# Reading an antibody interface on a DUF6900 domain

The starting design is an antibody Fv whose heavy and light loops sit against helices and an adjoining loop of a DUF6900 domain-containing protein from Alphaproteobacteria.

Target: MQLTPGDDAMPDKTTPAKGPSEALLLEIATRHFHSIETLETQNSDRLDFHDVAVWAIRAALEAAYAAGHAAATKR

Starting design: VH: QVQLQQWGAGLLKPSETLSLTCAVYGGSLSGSYWSWIRQPPGKGLEWIGEINSGRQTNYNPSLKSRVTMSVDTSKNQFSLKVSSVTAADTAVYFCARGPDGIGALDVWGKGTTVTVSS VL: QSVLTQPPSASGTPGQRVSISCSGSSSNIGKTLVWWYQQLPGTAPKLLIFDNNERPSGVPDRFSGSKSGTSASLAISGLRSEDEADYYCAAFDPRLRASVFGTGTKVTVL

Predicted structure:
């Protein structure tokens, strides 16, 4: 059985899918989560694990969704 | 189109509390951070802070001890208080919208001049 | 507090290209997005560029932004008399948990 994930691996005819920039994700996270200064692991559970409120999670997810929608429609 | 109208007392004495309100027309408070920015006469822009409809805030660290922002969702308004004012707080104060996911301030109020007597 | 550093002034004649630098740090421009604002005399600032190089609807394509490392630049091509204004860069600083503005650049059209 052969697995072919991402059949457009050499996308000569299609524009590659573009994920959100690291800058965008960091900005959304730091605005909504007071304990977070980076989305990179600091290789320490004390620095990488954060207590966050569910309403902050919702707001951050909605911001990321809005950003993705704006990028796709090119406001 | 979203439009912002702002108001508040323009003349204060030292030690008083500055209080400004910004009303949002043509849009909802949700889906954005709402900011206050000030500009002393002849000087540049200084970001004061931001608040969202869930009342999450971020404040300029140099002003944080004196600044409180609030929202009134029933009136579609957000407000700024700056306590213990001095002449250094004399400025034009702007409210502005920062839509979620963009981070930029895309709609601005016209400004309110606040003068603190010396 | 941290600010982004801009030249205090820049000038050109009509039709020229003017560039404005914006120097930040690894804690702000090096990590996050850059915005630019235009402030015409006596008016509120207006968003000119967001997300480093994107123009809002209604902003002419002679305004362009770029970012490299910890610095950003705004370019105005085909300079016009109505471009005479103050220009501010801005970015969010995750360490400070605050937006920081540049020091501002007055553009004069000669």
């Amino acid at each position: 059985m052969q697995l072919t994930p991402g059949d457009d691996a050499m996308p000569d005819k299609t524009t590659p899918a573009k994920g959100p920039s690291e800058a965008l994700l960091l900005e959304i996270a730091t605005r909504h989560f007071h304990s977070i200064e980076t989305l990179e692991t600091q290789n320490s559970d004390r620095l990488d694990f954060h207590d966050v409120a569910v309403w902050a999670i919702r707001a951050a997810l909605e911001a990321a969704y809005a950003a993705g929608h704006a990028a796709a429609t090119k406001r | 189109q979203v439009q912002l109208q702002q108001w508040g007392a323009g003349l204060l004495k030292p030690s008083e509390t500055l209080s400004l309100t910004c009303a949002v027309y043509g849009g909802s408070l949700s889906g954005s951070y709402w900011s206050w920015i000030r500009q002393p006469p002849g000087k540049g822009l200084e970001w004061i802070g931001e608040i969202n409809s869930g009342r999450q805030t971020n404040y300029n660290p140099s002003l944080k001890s004196r600044v409180t922002m609030s929202v009134d969702t029933s009136k579609n308004q957000f407000s700024l208080k700056v306590s213990s004012v001095t002449a250094a707080d004399t400025a034009v104060y702007f409210c502005a919208r920062g839509p979620d996911g963009i981070g930029a301030l895309d709609v601005w109020g016209k400004g309110t001049t606040v003068t603190v007597s010396s | 507090q941290s600010v982004l550093t801009q030249p205090p002034s820049a000038s050109g004649t009509p039709g020229q290209r003017v560039s404005i630098s914006c120097s930040g740090s690894s804690s702000n421009i090096g990590k996050t997005l850059v915005w630019w604002y235009q402030q015409l005399p006596g008016t509120a600032p207006k968003l000119l560029i967001f997300d480093n190089n994107e123009r809002p609807s209604g902003v002419p394509d002679r305004f362009s932004g770029s970012k490299s490392g910890t610095s950003a630049s705004l370019a105005i091509s085909g300079l016009r008399s109505e471009d005479e204004a103050d220009y501010y860069c801005a970015a969010f600083d995750p360490r400070l948990r605050a937006s920081v503005f540049g020091t501002g650049t007055k553009v004069t059209v000669l």

All structures and binding effects here are computed estimates, and none has been tested experimentally. Numbering runs sequentially along each chain, and binder residues are labeled heavy or light.

Heavy E50 forms a salt bridge with target R31, while heavy Y33, Q56 and N58 hydrogen-bond to the target backbone at R31 or H32. The light chain covers the helical stretch from target A23 to R31, and light R97 reaches the backbone of the following loop. Each variant is built on, and compared with, the best design so far: the incumbent.

## The heavy chain at target R31 and H32

Heavy Y33->W replaces a CDR-H1 tyrosine that rests against target R31 and H32 and hydrogen-bonds to the R31 backbone. Predicted engagement of the target intensifies, and this variant becomes the incumbent. Tryptophan lies against the same residues but bonds to H32 instead. Its broad ring may suit these flat side chains, though the contacts do not establish the cause.

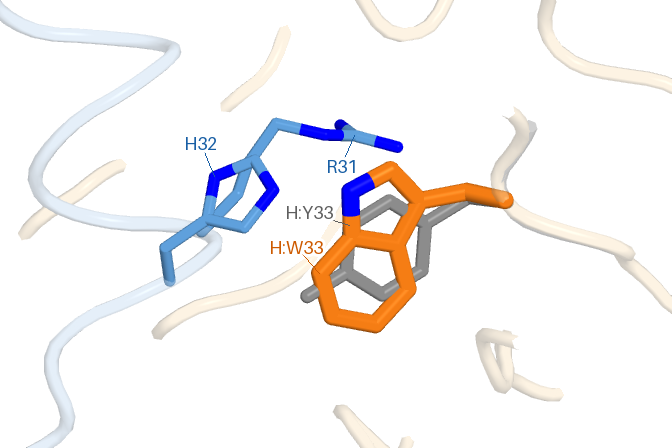
Heavy Y33->W beside target R31 and H32, with the old side chain gray, the new one orange and target residues blue. In every panel, a dashed line is a polar contact in that particular model; the discussion ignores those that don't recur across predictions.

The binder is next altered by heavy W33->S, removing that ring from target R31 and H32. Its modeled grip stays about as it was, and tryptophan is retained. Serine makes no lasting contact, but heavy N52 picks up the target R31 backbone and light L33 gains a backbone hydrogen bond to target E27. These adjustments may compensate for the ring.

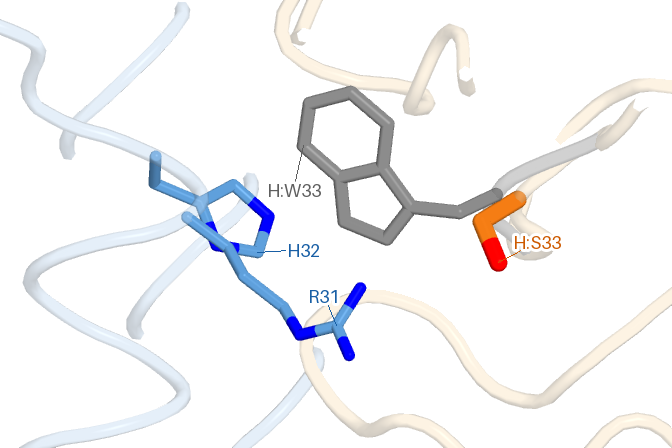
Heavy W33->S beside target R31 and H32.

## CDR-H3 and CDR-L1 along the helices

Heavy G103->R puts a long, positive side chain where glycine only grazes target E27 and R31. The variant shows poorer predicted binding and is dropped. Arginine forms a salt bridge with E27 but also approaches the positive R31, and heavy W33 loses its hydrogen bond to target H32. Crowding, perhaps compounded by repulsion, seems to outweigh the new charge pair.

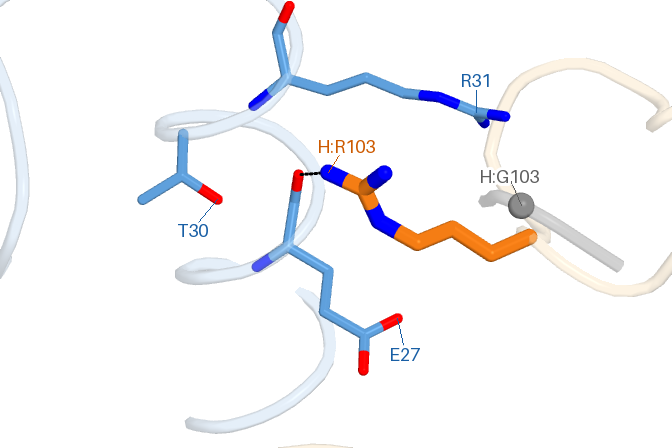
Heavy G103->R with target E27, T30 and R31.

Heavy G101->F comes with light L33->R. The glycine skims target L24, I28 and A63, and the leucine sits against target A23 and L24. Computed engagement strengthens, so both swaps enter the incumbent. Phenylalanine covers target A67 and A70, while arginine keeps contact with L24 and adds a salt bridge and backbone hydrogen bond to target E27. Burying small nonpolar residues and pairing charges could both help, and this variant cannot separate them.

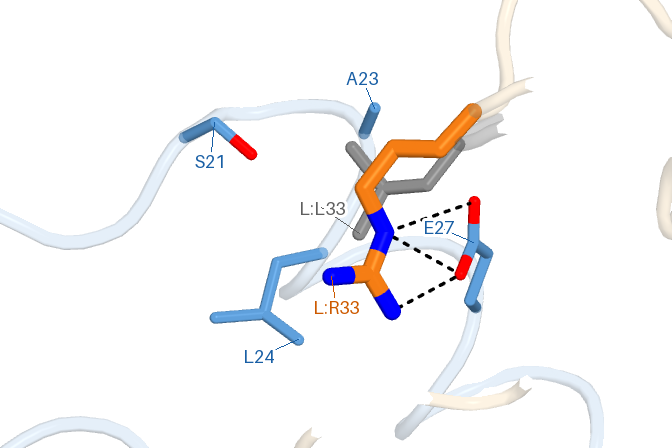
Light L33->R with target S21, A23, L24 and E27.

Heavy G103->D and light T32->K alter a glycine whose backbone now bonds to target R31 and a threonine now resting on target E27. The predicted grip loosens sharply, and neither swap is kept. The variant has no reliably modeled placement, so its contacts cannot be read and neither new charge can be singled out.

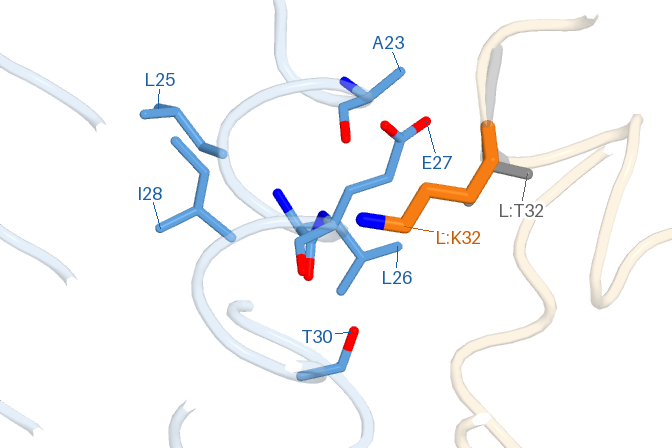
Light T32->K, overlaid on the earlier design's pose, with target A23, L25, L26, E27, I28 and T30.

## The heavy loops around target H32

Heavy Q56->Y and heavy G103->Y replace the glutamine touching target A56 and the H32 backbone, and the glycine bonded to target R31. This variant shows weaker computed binding and is set aside. Heavy Y56 contacts and hydrogen-bonds to target H32 and H34 but leaves A56. Heavy Y103 presses against target E27 and R31 without glycine's backbone bond. As with arginine, a side chain may fit poorly here, although the other swap could contribute.

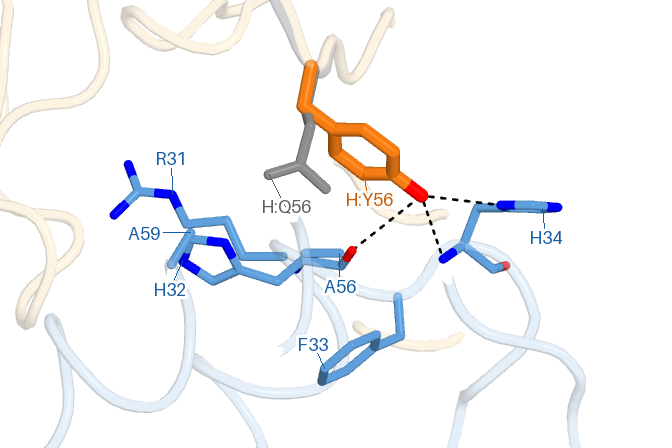
Heavy Q56->Y with target R31, H32, F33, H34, A56 and A59.

Heavy W33->Q exchanges the ring lying on target R31 and H32 for a flexible amide. Predicted engagement wanes, and tryptophan stays. Glutamine hardly reaches either residue, though light S99 gains a hydrogen bond to R31. Since serine is tolerated, losing the ring cannot be the whole explanation; the neighbors may compensate less well here.

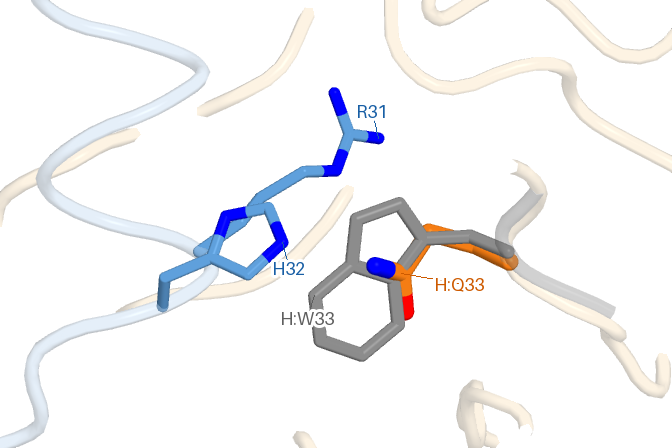
Heavy W33->Q beside target R31 and H32.

## Nonpolar patches and charges on the helices

Heavy F101->Y adds a hydroxyl to the ring on target A67 and A70, while light T32->S trims the residue against target E27. The modeled grip is essentially unchanged, and the incumbent stands. Tyrosine extends the contact to target A66, whereas serine only brushes target A23 and light R33 loses some contact with E27. The alanine patch appears to accept either ring, though gains and losses may cancel.

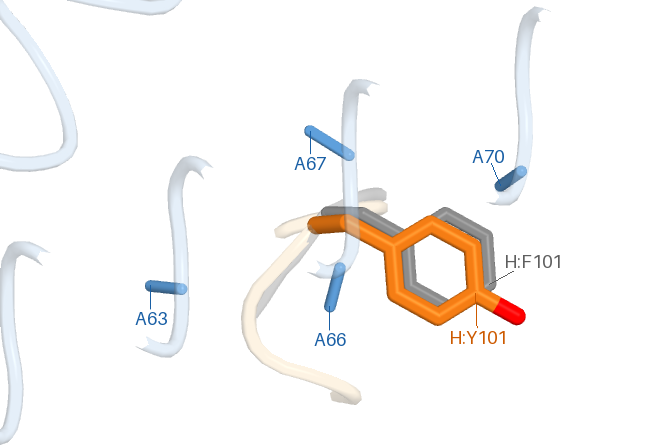
Heavy F101->Y with target A63, A66, A67 and A70.

Light K31->I replaces a lysine leaning on target L26. The variant shows about the same predicted binding and is not adopted. Isoleucine leans on the same leucine, suggesting that lysine's hydrocarbon stem matters more here than its charge.

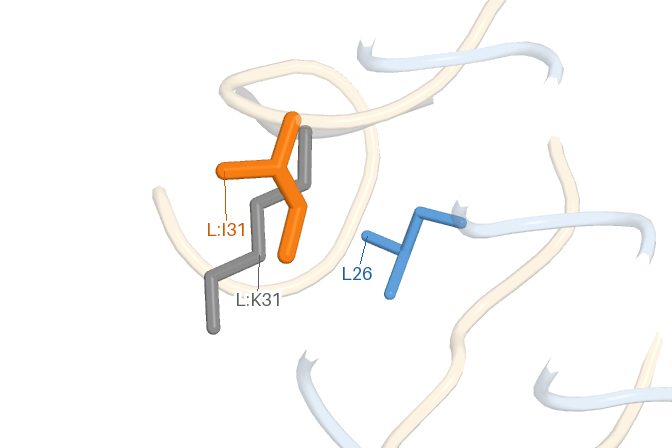
Light K31->I beside target L26.

Heavy E50->W and light T32->R replace the salt-bridge partner of target R31 and the threonine against target E27. Computed engagement falls steeply, and the variant is discarded. No dependable bound arrangement emerges. Trading R31's acidic partner for a bulky ring is a plausible cause, but so is a long, positive side chain at light 32, a feature shared with the earlier lysine variant.

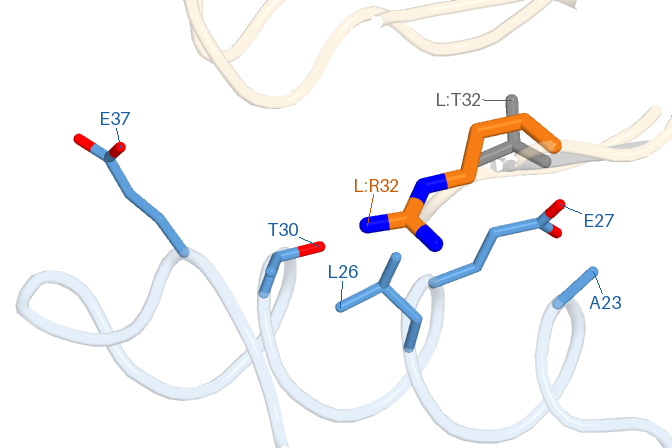
Light T32->R, overlaid on the earlier design's pose, with target A23, L26, E27, T30 and E37.

## The target loop from F33 to E37

Heavy Q56->N shortens the side chain touching target A56 and the H32 backbone, and heavy D100->N neutralizes the one on target A63. The predicted grip holds about level, leaving the incumbent in place. Heavy N56 keeps the backbone bond and trades A56 for a hydrogen bond to target H34. Heavy N100 still sits on A63, so that contact probably needs no charge.

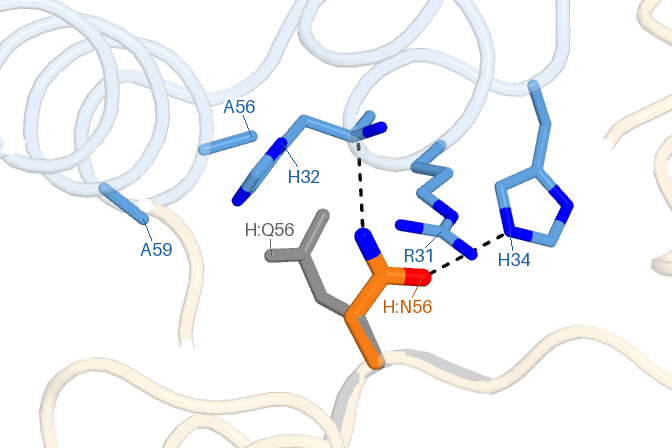
Heavy Q56->N with target R31, H32, H34, A56 and A59.

Light R95->H changes an arginine that scarcely meets target E37, and light R97->S changes one bonded to the target backbone at T30, F33, H34 and I36. The variant shows roughly unchanged modeled binding, and both arginines remain. Serine gives up those bonds, but histidine contacts and hydrogen-bonds to E37, while heavy T57 and N58 bond to target H34. The loop can apparently be held in more than one way.

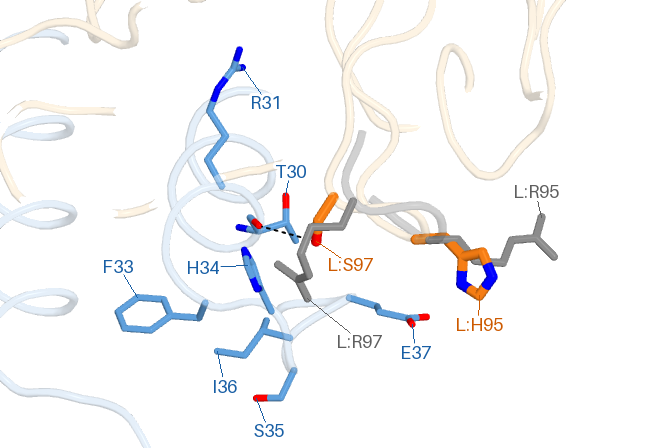
Light R97->S and R95->H with target T30, R31, F33, H34, S35, I36 and E37.

## Around target E27 and R31

Light R33->Q and light S99->R replace the arginine that touches target L24 and pairs with E27, and a serine at the fringe of target R31. Predicted engagement drops greatly, and neither swap carries forward. Glutamine still hydrogen-bonds to E27 but cannot form the salt bridge, while light R99 brings positive charge close to R31. Lost attraction and added repulsion may both contribute.

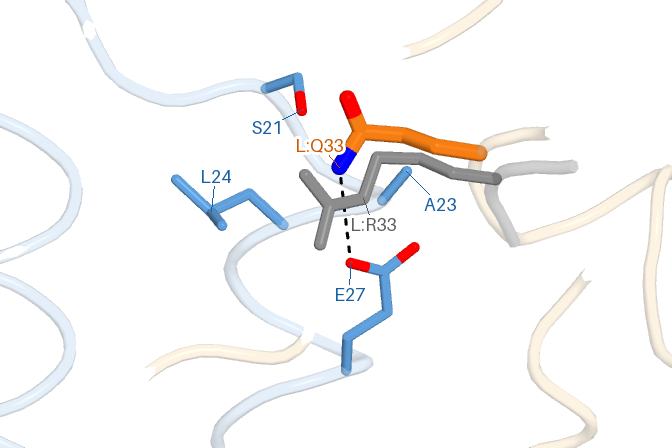
Light R33->Q with target S21, A23, L24 and E27.

Light R33->M and light R95->N alter that same partner of target E27 and the arginine just reaching target E37. The computed grip loosens, so the incumbent is kept. Methionine settles on target A23 and L24, much as the original leucine does, and light T32 also loses contact with E27. Asparagine remains marginal at E37, making the missing E27 interactions the likelier cause.

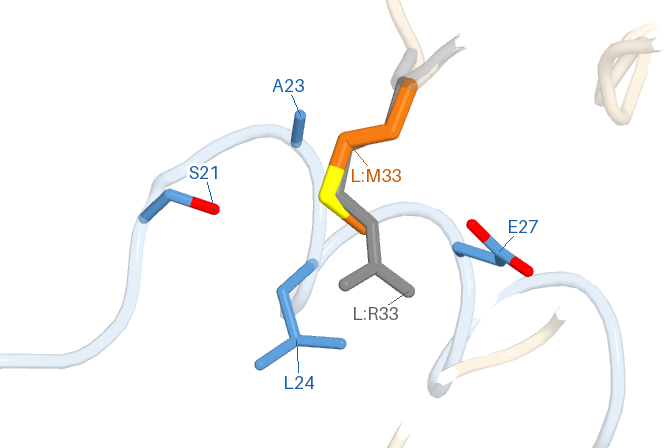
Light R33->M with target S21, A23, L24 and E27.

Heavy D100->Y enlarges the residue on target A63, while light R33->K changes the positive group facing target E27. The variant shows far poorer predicted binding and is dropped. Tyrosine spreads across target H32, A59 and A63, but lysine rests on target A23 with no salt bridge. Arginine's reach and shape may matter beyond its charge, although the tyrosine could also be responsible.

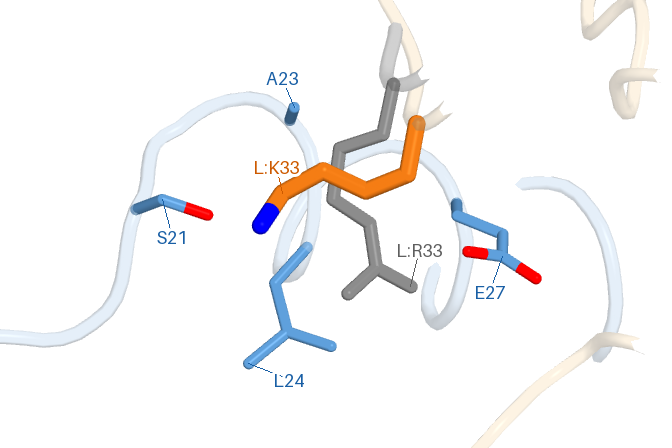
Light R33->K with target S21, A23, L24 and E27.

Heavy G98->F and light S99->D replace a glycine with no persistent target contact and the serine bordering target R31. Modeled engagement intensifies, and both swaps join the incumbent. Phenylalanine lies against R31 and aspartate forms a salt bridge with it, while heavy F101 loses contact with target A67. An aromatic face and an acid plausibly complement arginine's flat, charged tip, though their separate contributions are unknown.

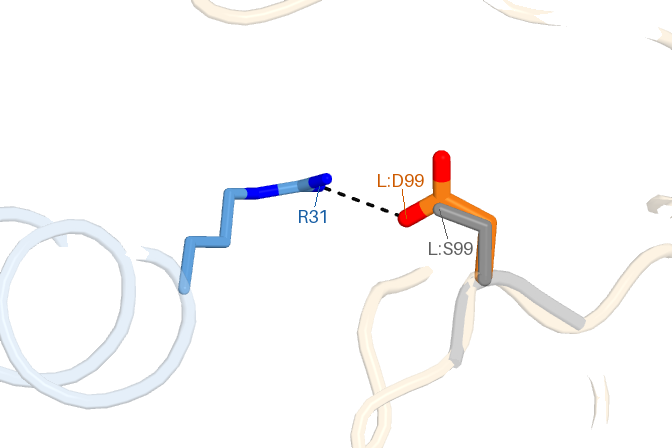
Light S99->D beside target R31.

## The interface as a whole

The best design carries heavy Y33->W, G98->F and G101->F with light L33->R and S99->D. It is predicted to bind far better than the start, with moderate confidence in the modeled interface.

Final design: VH: QVQLQQWGAGLLKPSETLSLTCAVYGGSLSGSWWSWIRQPPGKGLEWIGEINSGRQTNYNPSLKSRVTMSVDTSKNQFSLKVSSVTAADTAVYFCARFPDFIGALDVWGKGTTVTVSS VL: QSVLTQPPSASGTPGQRVSISCSGSSSNIGKTRVWWYQQLPGTAPKLLIFDNNERPSGVPDRFSGSKSGTSASLAISGLRSEDEADYYCAAFDPRLRADVFGTGTKVTVL

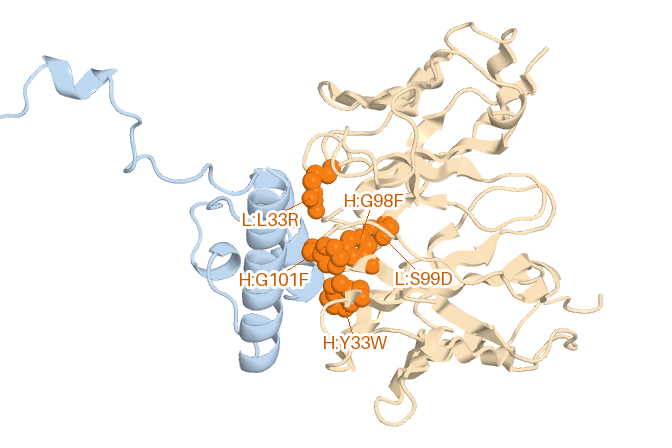
The whole final complex, with the target pale blue, the binder pale orange and side chains that differ from the start as orange spheres.

The predictions favor a binder organized around target R31 and E27. Target R31 is best served by acids at heavy 50 and light 99, with aromatic rings at heavy 33, heavy 98 and light 92. For target E27, they favor arginine at light 33 beside a small residue at light 32. An aromatic ring at heavy 101 covers the target's alanine patch around A66 and A70. Many of these preferences rest on paired swaps or on contacts alone.

There appears to be more freedom elsewhere. Light 31 can meet target L26 with lysine or isoleucine, heavy 56 and 100 together accept asparagine, and the target loop tolerates different hydrogen-bond partners.

The predictions disfavor replacing heavy G103, placing positive charge beside target R31, and giving up the salt bridges to target E27 or R31. Long, positive residues at light 32 and a bulky ring at heavy 100 are also suspect, though neither is tested alone.